This site on UPF0125 protein Q7A_2179, a bacterial protein, posed a problem of mixed chemistry. A binder had to cover hydrophobic side chains on the target's strands while accommodating both positive and negative charges on the adjoining helical surface. All structures and binding outcomes here were computed, and none was measured.

Target sequence: MEHVNSELITVEVAYALPDEQVILSLEVPDKTSVEQAIKRSGILERYPQINLETDKVGIFGKICKLNATLSPKDRIEIYRPLIADPKESRRQKAEMEKKNKTAEAASD

Starting antibody Fv, numbered sequentially along each chain: VH: QVQLVQSGAEVKKPGASVKVSCKAFGYISTDDAIHWVRQAPGQGLEWVGWINPDSGLTNYAQKFQGRVTMTRDTSISTAYMELSRLRSDDTAVYYCARFNAARGAFDIWGQGTMVTVSS VL: DIQMTQSPSSVSASVGDRVTIACRASESIGYFLNWYQQRPGKAPQLLIYAAAHLESGVPSRFSGSGSGTDFTLTINSLQPEDFATYYCQQGLSRPFTFGGGTKLEIK

Predicted starting complex, target first:
């Protein structure tokens, strides 16, 4: 007899950049943690600047812990760090724009 | 119906490079990635790396860093894996496979490309 | 990297037997465990994903169970076409890693 309670639920992992939002949809077993869904999604490989030790995550705009469990149709949101220093904000934006141009050229 | 078709077998000498192609027929979602997995004769499966189909960003297993390059040409739906400075222990069948993002698994595999490295 | 350990490395059984293959992860992977079947001379084929979900077209005699670090694949009434090597694979984090394989030989 199988005892795996792995009813699949659909969840999303989202990451917002200054001029785009990426939303990845995936099916995961119920009781999957926020951290497991983020790792499974591939978003960390797509955006290596994400650091789950420092970046906040939430579900529908409410901050949550990485070990929080998911419900059907949850959207996990990975937030960029709040940057109060205008020089650092401009630097970070410039680095992202350089990265986007490099990725576009490579795909062409 | 999605299908992955790989380039033909290759025989190389130590120190050479090989470039294997993997052409996709049918629909592959932008959320799905092409990964490369190899299998030495009589051995198990070993993940080599992947390329993000949208951004072109790559991630390689540490043992292949500096020797493998994965690329893609979206106009012909083809992914490539190039392995340089070949050694005899690189002799293997090289598979491309689609990682289905919704299932979290490799649901479509190419037929494999045998790469033989011998003097 | 997450190490996957499979046992046994080989098993010999008769048609109609029940066969169980074990897979253990070096750290918790939740339910993100896949099983593949590889027949001689062929590419691997997805059998089970998310620990227990059968891929389309896979016979119901195949089942998977487990979570966390310990997983099993069970074949309930072995058929001659089940002669193959079976691999587990963790699908949680890159680099994805595979078990060493279990070769199933039909007596």
């Amino acid at each position: 007899m199988e005892h795996v309670n792995s009813e699949l639920i659909t969840v999303e992992v989202a990451y917002a950049l200054p001029d785009e939002q990426v939303i990845l949809s995936l099916e995961v077993p119920d009781k999957t943690s926020v951290e497991q869904a983020i790792k499974r999604s591939g978003i960390l490989e797509r955006y290596p600047q994400i650091n789950l030790e420092t970046d906040k995550v939430g579900i529908f705009g409410k901050i949550c812990k990485l070990n929080a469990t998911l419900s059907p149709k949850d959207r996990i949101e990975i937030y960029r760090p709040l940057i109060a220093d205008p020089k650092e904000s401009r630097r970070q934006k410039a680095e992202m724009e350089k990265k986007n141009k490099t990725a576009e050229a490579a795909s062409d | 119906q999605v299908q992955l078709v790989q380039s033909g077998a290759e025989v190389k000498k130590p120190g050479a490079s090989v470039k294997v192609s993997c052409k996709a027929f049918g629909y592959i979602s932008t959320d799905d990635a092409i990964h490369w997995v190899r299998q030495a004769p009589g051995q198990g499966l070993e993940w080599v790396g992947w390329i993000n189909p949208d951004s072109g960003l790559t991630n390689y297993a540490q043992k292949f860093q500096g020797r493998v390059t994965m690329t893609r040409d979206t106009s012909i739906s083809t992914a490539y894996m190039e392995l340089s400075r070949l050694r005899s222990d690189d002799t293997a069948v090289y598979y491309c496979a689609r990682f289905n993002a919704a299932r979290g698994a490799f649901d479509i595999w190419g037929q494999g490309t045998m790469v033989t490295v011998s003097s | 990297d997450i190490q996957m350990t499979q046992s046994p490395s080989s098993v010999s059984a008769s048609v109609g037997d029940r066969v169980t293959i074990a897979c253990r992860a070096s750290e918790s992977i939740g339910y993100f465990l896949n099983w593949y079947q590889q027949r001689p001379g062929k590419a691997p084929q997805l059998l089970i994903y998310a620990a227990a979900h059968l891929e389309s077209g896979v016979p119901s005699r195949f089942s998977g169970s487990g979570s966390g670090t310990d997983f099993t694949l069970t074949i309930n009434s072995l058929q001659p076409e089940d002669f193959a090597t079976y691999y587990c694979q963790q699908g949680l984090s890159r680099p994805f890693t595979f078990g060493g394989g279990t070769k199933l030989e039909i007596k």

Each variant was made from the best design so far, the incumbent, and compared with it.

## Variant 1

Light-chain Arg94Leu removed a salt bridge to target Glu45, and light-chain Phe96Tyr changed a residue without steady contacts. After both mutations, predicted binding stayed about the same, and neither was kept. Leu94 still lay against Glu45, suggesting that the charge was dispensable. Light-chain His53 also lost its hydrogen bond to target Ser6.

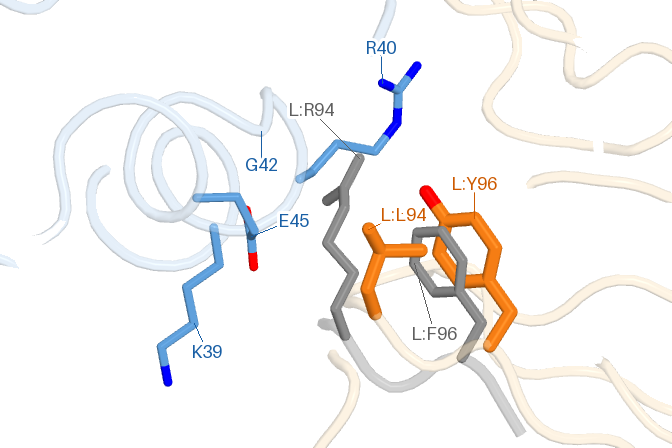
Light-chain Arg94Leu and Phe96Tyr near target Arg40 and Glu45, with old side chains gray, new ones orange and target residues blue. Each close-up shows one of several predicted models, with close polar atoms joined by dashes; the description keeps to bonds found in a majority of the models.

## Variant 2

Light-chain His53Met replaced a ring that touched target Ser6 and Leu8 and hydrogen-bonded to the Ser6 backbone. The predicted outcome against the incumbent was a loss. The binder could not be placed reliably. Histidine's shape may have mattered, since its hydrogen bond had vanished without evident cost in variant 1.

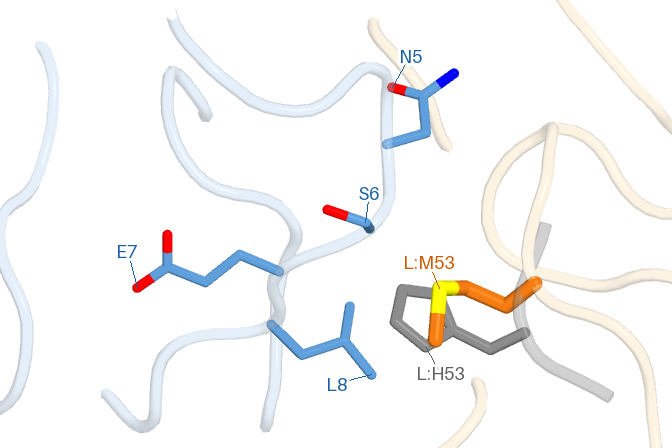
Light-chain His53Met near target Ser6 and Leu8.

## Variant 3

Heavy-chain Leu57Tyr altered a contact with target Arg46. Light-chain Leu92Glu replaced a leucine that touched target Gln36 and shared a backbone hydrogen bond with Arg40. Modelled binding was judged far worse. No dependable pose emerged, but placing a charge where leucine had packed may have contributed.

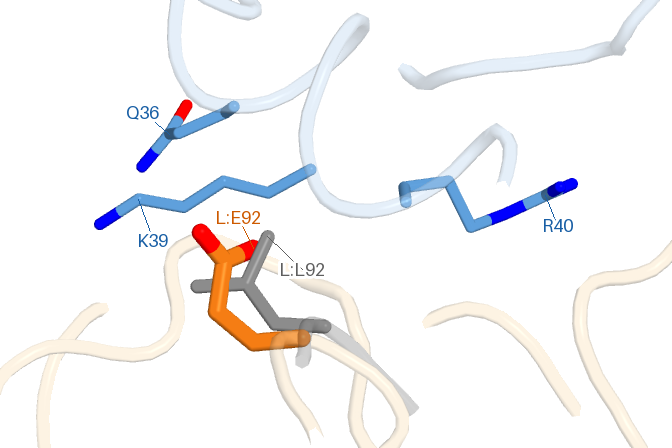
Light-chain Leu92Glu, overlaid on the earlier pose, near target Gln36, Lys39 and Arg40.

## Variant 4

Heavy-chain Asn52Trp and Asp54His changed residues that respectively grazed and salt-bridged target Arg46, while light-chain Leu92Asp removed the leucine beside target Gln36. Versus the incumbent, this variant was predicted to bind worse. Its placement was uncertain, and the three effects could not be separated.

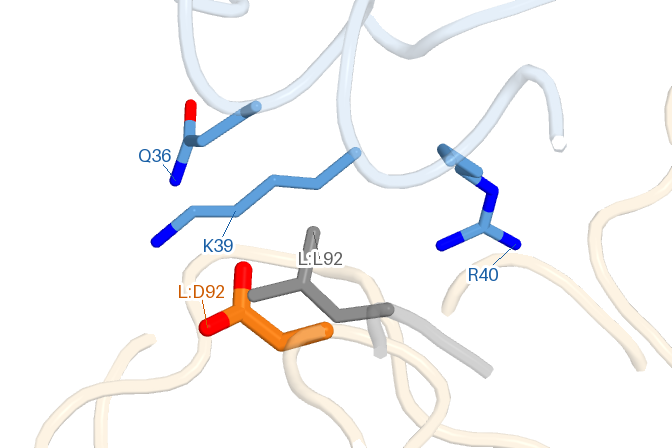
Light-chain Leu92Asp near target Gln36, Lys39 and Arg40.

## Variant 5

Light-chain Tyr49Phe, His53Leu and Leu92Trp changed, in turn, a faint contact with target Leu8, the Ser6 contact and the Gln36 contact. Binding was expected to fall sharply. No reliable complex was obtained. Tryptophan may have been too bulky, although losing His53 could also have contributed.

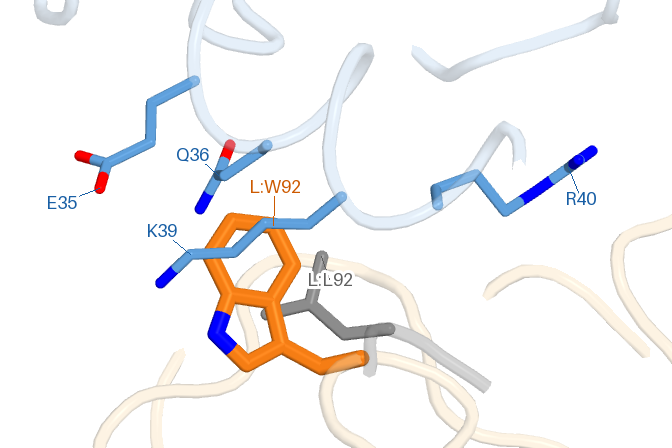
Light-chain Leu92Trp, overlaid on the earlier pose, near target Gln36, Lys39 and Arg40.

## Variant 6

Light-chain Tyr31Phe took the hydroxyl from a ring against target Ser6 and Pro29, and light-chain His53Gly deleted the side chain against Ser6 and Leu8. With both included, the binder was predicted to underperform the incumbent. The pose was unresolved, but the result fitted a preference for His53.

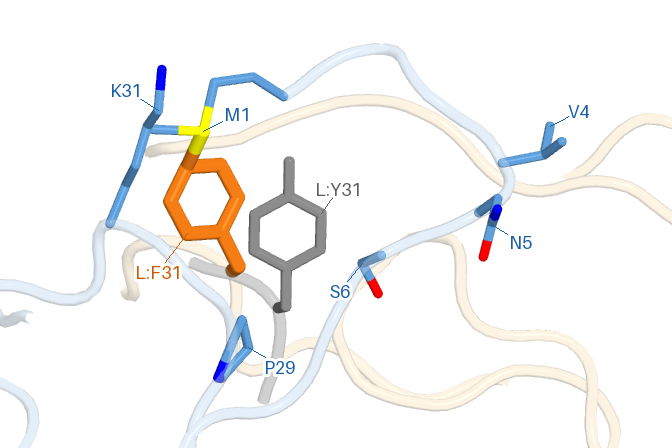
Light-chain Tyr31Phe near target Ser6 and Pro29.

## Variant 7

Heavy-chain Asp54Asn neutralized the partner of target Arg46. Heavy-chain Ala101Gly and Arg103Pro changed residues that met target Arg40 through a backbone hydrogen bond and a glancing contact, respectively. After these mutations, predicted binding was much looser. No pose was trustworthy. Glycine and proline both alter backbone preferences and may have distorted CDR-H3.

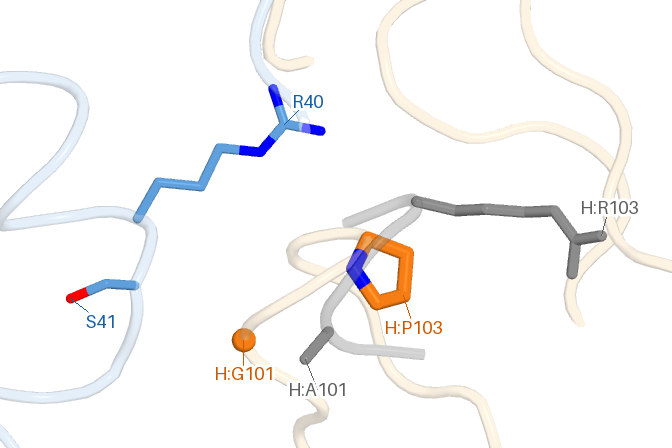
Heavy-chain Ala101Gly and Arg103Pro near target Arg40 and Ser41.

## Variant 8

Heavy-chain Gly104Gln added a side chain where glycine had only brushed target Arg40. The computed outcome was a large loss. The binder found no convincing placement, perhaps because this position lacked room or needed a backbone shape that favors glycine.

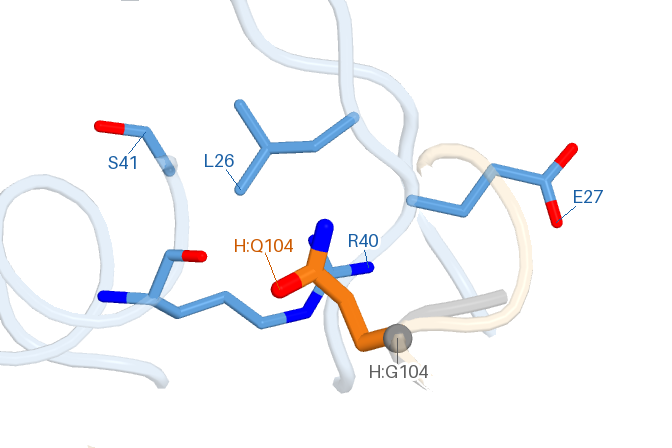
Heavy-chain Gly104Gln, overlaid on the earlier pose, near target Leu26 and Arg40.

## Variant 9

Heavy-chain Asp54Tyr and light-chain Arg94Tyr removed salt bridges to target Arg46 and Glu45, while light-chain His53Val changed the neighbor of target Ser6. Modelled binding was judged far worse than the incumbent's. With the pose in doubt, no single mutation could be blamed.

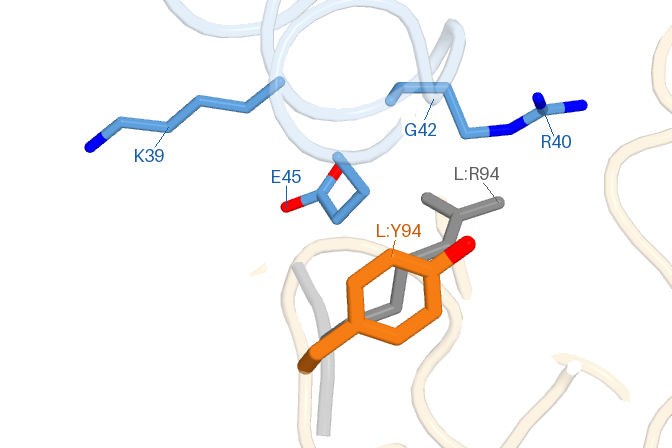
Light-chain Arg94Tyr near target Lys39 and Glu45.

## Variant 10

Heavy-chain Ala101His enlarged a residue whose backbone bonded to target Arg40, and light-chain Arg94Leu again removed the bridge to target Glu45. Versus the incumbent, the pair was predicted to bind better and was carried forward. In a shifted pose, His101 kept the Arg40 bond, touched target Leu24 and Ser41, and hydrogen-bonded to the Ser25 backbone. This reach plausibly helped, though His101 was not tested alone.

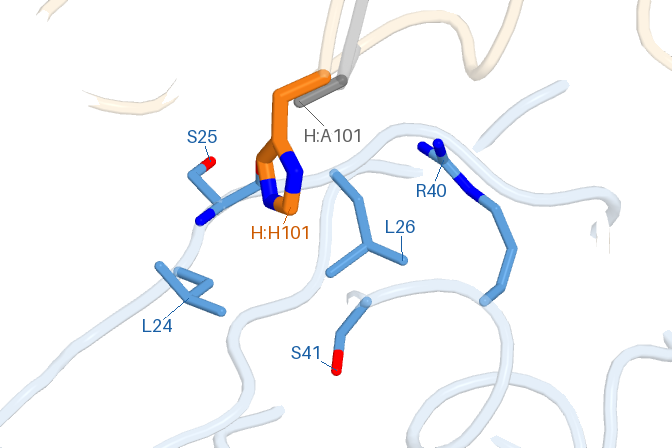
Heavy-chain Ala101His near target Leu24, Ser25 and Ser41.

## Variant 11

Light-chain Gly91Ala added a methyl group at a marginal contact with target Arg40, and light-chain Leu94Arg restored arginine where leucine touched Glu45. Binding was expected to rise, and both were kept. Ala91 remained marginal, and Arg94 touched Glu45 without a salt bridge. The benefit may have been indirect, as light-chain Leu92 regained its contact with target Gln36 and its backbone bond with Arg40.

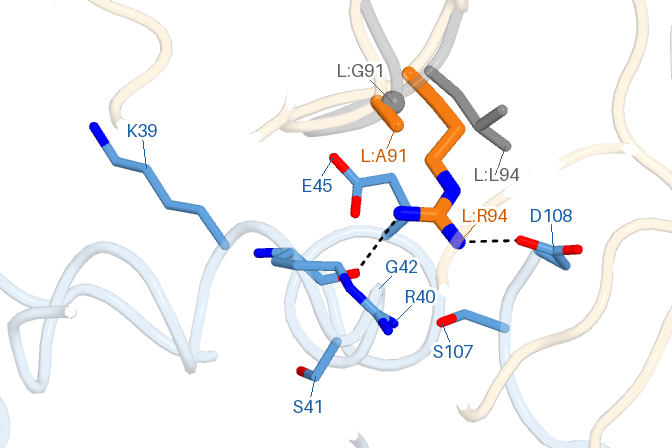
Light-chain Leu94Arg and Gly91Ala near target Arg40 and Glu45, with the old binder overlaid on the new pose.

## Variant 12

Heavy-chain Phe99Arg replaced a residue without steady contacts, and heavy-chain Ala102Arg one whose backbone bonded to target Glu27 and Arg40. With both included, predicted binding tracked the incumbent closely, and neither was kept. Arg102 added hydrogen bonds to target Thr10 and Ser25 and a salt bridge to Glu27. However, Arg99 sat near target Arg40, where repulsion may have cancelled those gains.

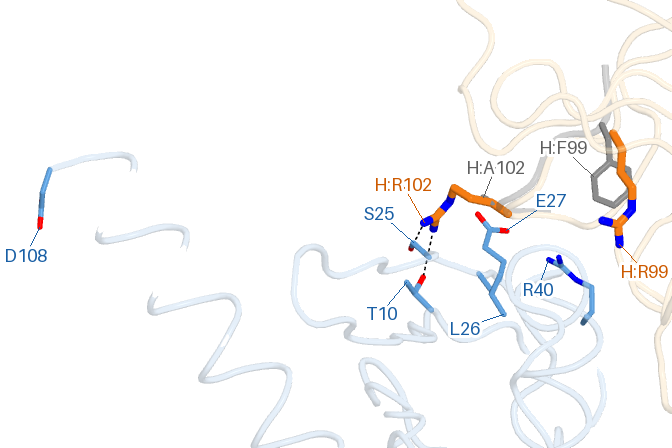
Heavy-chain Ala102Arg and Phe99Arg near target Thr10, Glu27 and Arg40.

## Variant 13

Heavy-chain Ala102Phe enlarged the same alanine, while light-chain Phe32Trp enlarged a ring nestled against target Val28, Pro29, Thr32, Gln36 and Arg40. After these mutations, predicted binding was looser. Phe102 spread over target Thr10 and Ser25 through Glu27, and Trp32 hydrogen-bonded to Gln36 but left Thr32. The bulk may have displaced neighbors, since heavy-chain His101 and light-chain Leu92 each lost a hydrogen bond.

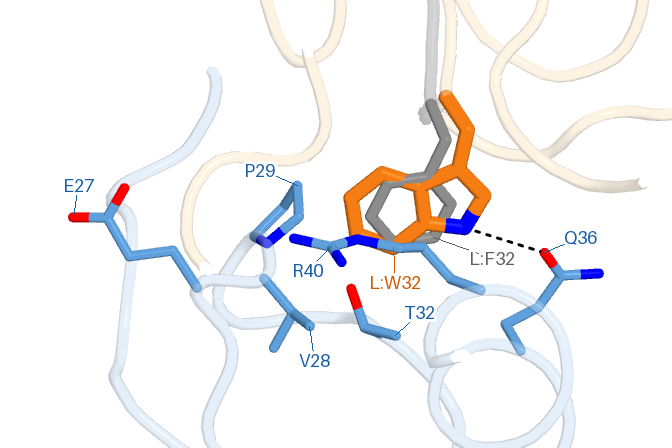
Light-chain Phe32Trp near target Val28, Pro29, Gln36 and Arg40.

## Variant 14

Light-chain Ala50Ile extended a small side chain resting on target Pro29. The predicted outcome was a gain, making this the incumbent. Ile50 reached target Leu8 as well as Pro29, probably covering more hydrophobic surface, although light-chain Phe32 lost touch with target Gln36.

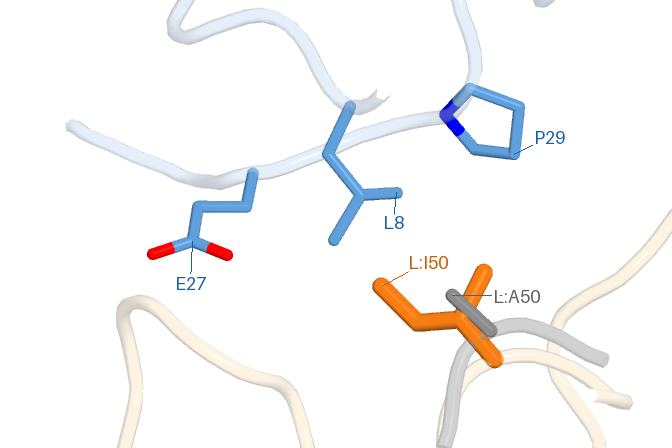
Light-chain Ala50Ile near target Leu8, Glu27 and Pro29.

## Variant 15

Heavy-chain Trp50Gln removed a ring then lying against the target's tail, Ala105 to Ser107. Heavy-chain His101Asn changed a residue contacting target Leu24, Ser25, Arg40, Ser41 and Asp108, and light-chain Tyr31Ser shortened one on target Pro29. Modelled binding was judged better, and all three were kept.

The pose shifted. Asn101 held the Arg40 bond and hydrogen-bonded to the Ser41 backbone, while Gln50 and Ser31 made little contact. Heavy-chain Asp31 and Asn59 now reached target Leu24 and Glu45, and light-chain Ile50 reached Glu27, so the gain may have reflected a better overall fit.

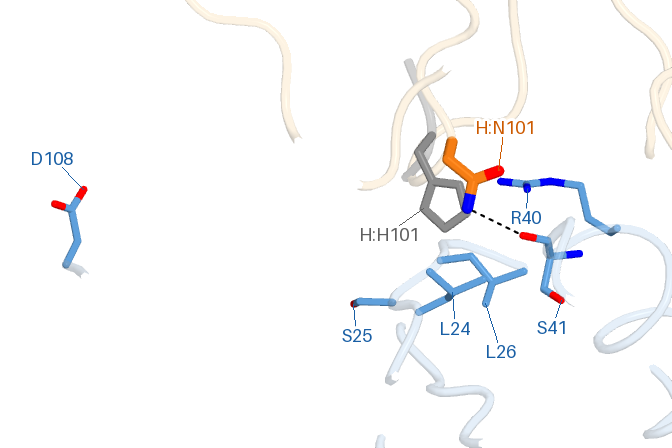
Heavy-chain His101Asn near target Leu24, Arg40 and Ser41.

## Variant 16

Light-chain Phe32Ser and Ile50Asn put polar groups in place of side chains that together covered target Leu8, Glu27 through Pro29, Thr32 and Arg40. Binding was expected to fall steeply. Ser32 only grazed Arg40, while Asn50 kept Leu8 and bonded to the Glu27 backbone. That bond apparently could not repay the lost hydrophobic packing.

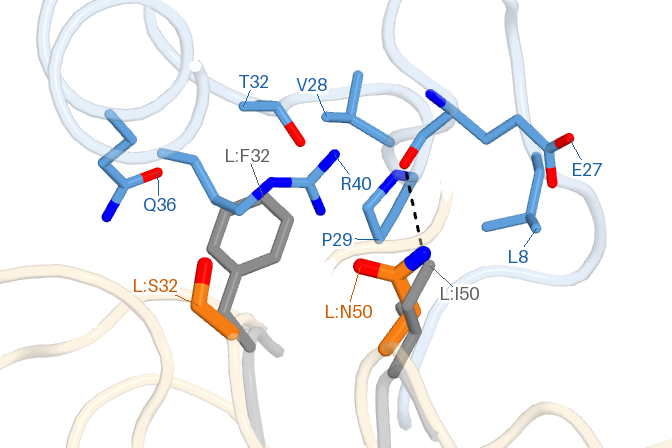
Light-chain Ile50Asn and Phe32Ser near target Leu8, Glu27, Pro29 and Arg40.

## Variant 17

Light-chain Ala51Gly trimmed a residue skimming target Asn5, and light-chain Leu92Arg replaced the leucine against target Gln36 and Lys39. With both included, the binder was predicted to fall far short of the incumbent. No credible pose resulted. Repulsion from Lys39 and Arg40 was possible, but variants with acidic or aromatic replacements had also lost, suggesting a need for leucine's size and nonpolar character.

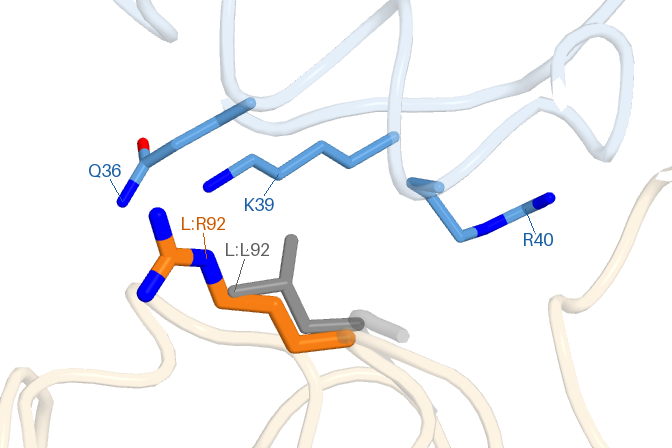
Light-chain Leu92Arg, overlaid on the earlier pose, near target Gln36, Lys39 and Arg40.

## Variant 18

Light-chain Ile29Val shortened a residue that scarcely reached target Gln36. After this mutation, predicted binding was much as before, and the incumbent stayed. Val29 remained peripheral. Light-chain Arg94 regained its salt bridge to target Glu45 without evident benefit.

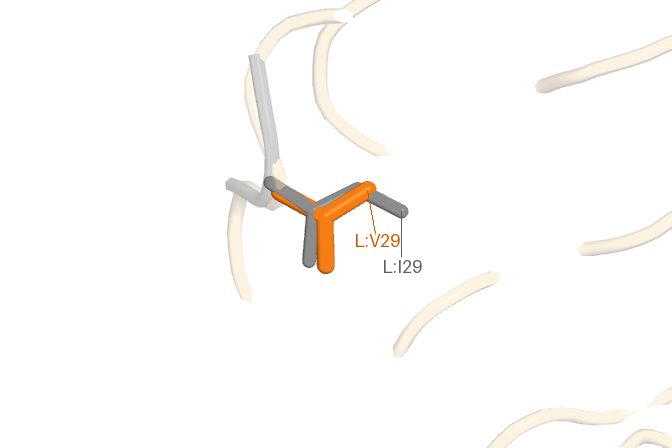
Light-chain Ile29Val, with the old binder overlaid on the new pose and no target residue close enough to draw.

## The resulting design

Variant 15 was the best overall, with a confidently modelled interface and far better predicted binding than the start. It carried heavy-chain Trp50Gln and Ala101Asn, and light-chain Tyr31Ser, Ala50Ile and Gly91Ala.

Final sequence: VH: QVQLVQSGAEVKKPGASVKVSCKAFGYISTDDAIHWVRQAPGQGLEWVGQINPDSGLTNYAQKFQGRVTMTRDTSISTAYMELSRLRSDDTAVYYCARFNNARGAFDIWGQGTMVTVSS VL: DIQMTQSPSSVSASVGDRVTIACRASESIGSFLNWYQQRPGKAPQLLIYIAAHLESGVPSRFSGSGSGTDFTLTINSLQPEDFATYYCQQALSRPFTFGGGTKLEIK

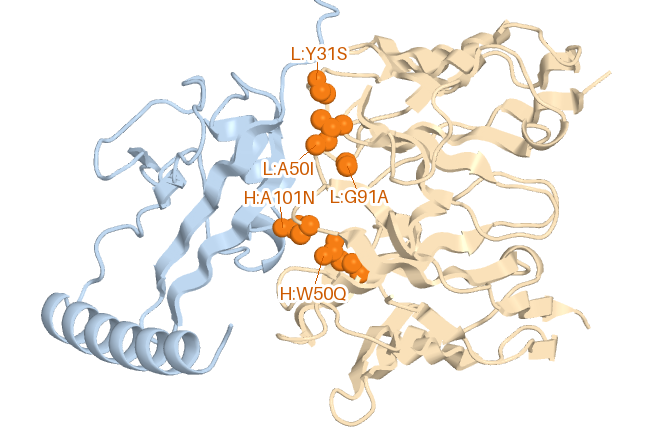
The final complex, with the target pale blue, the binder pale orange and side chains differing from the start as orange spheres.

## What the target wanted

The predictions favored hydrophobic cover around target Leu8 and Pro29 from light-chain Phe32 and Ile50, with His53 alongside. They also favored light-chain Leu92 against target Gln36 and Lys39. On the heavy chain, the backbone at positions 101 and 102 held target Arg40 and Glu27, and the better designs had a polar side chain at 101, histidine or asparagine, that reached the target's backbone.

The predictions disfavored glutamine in place of heavy-chain Gly104 and every variant that replaced light-chain Phe32, His53 or Leu92, though most of those carried other mutations. They also suggested caution with positive charge near target Arg40. Extra salt bridges brought no clear predicted gain, and new hydrogen bonds did not make up for disturbed packing.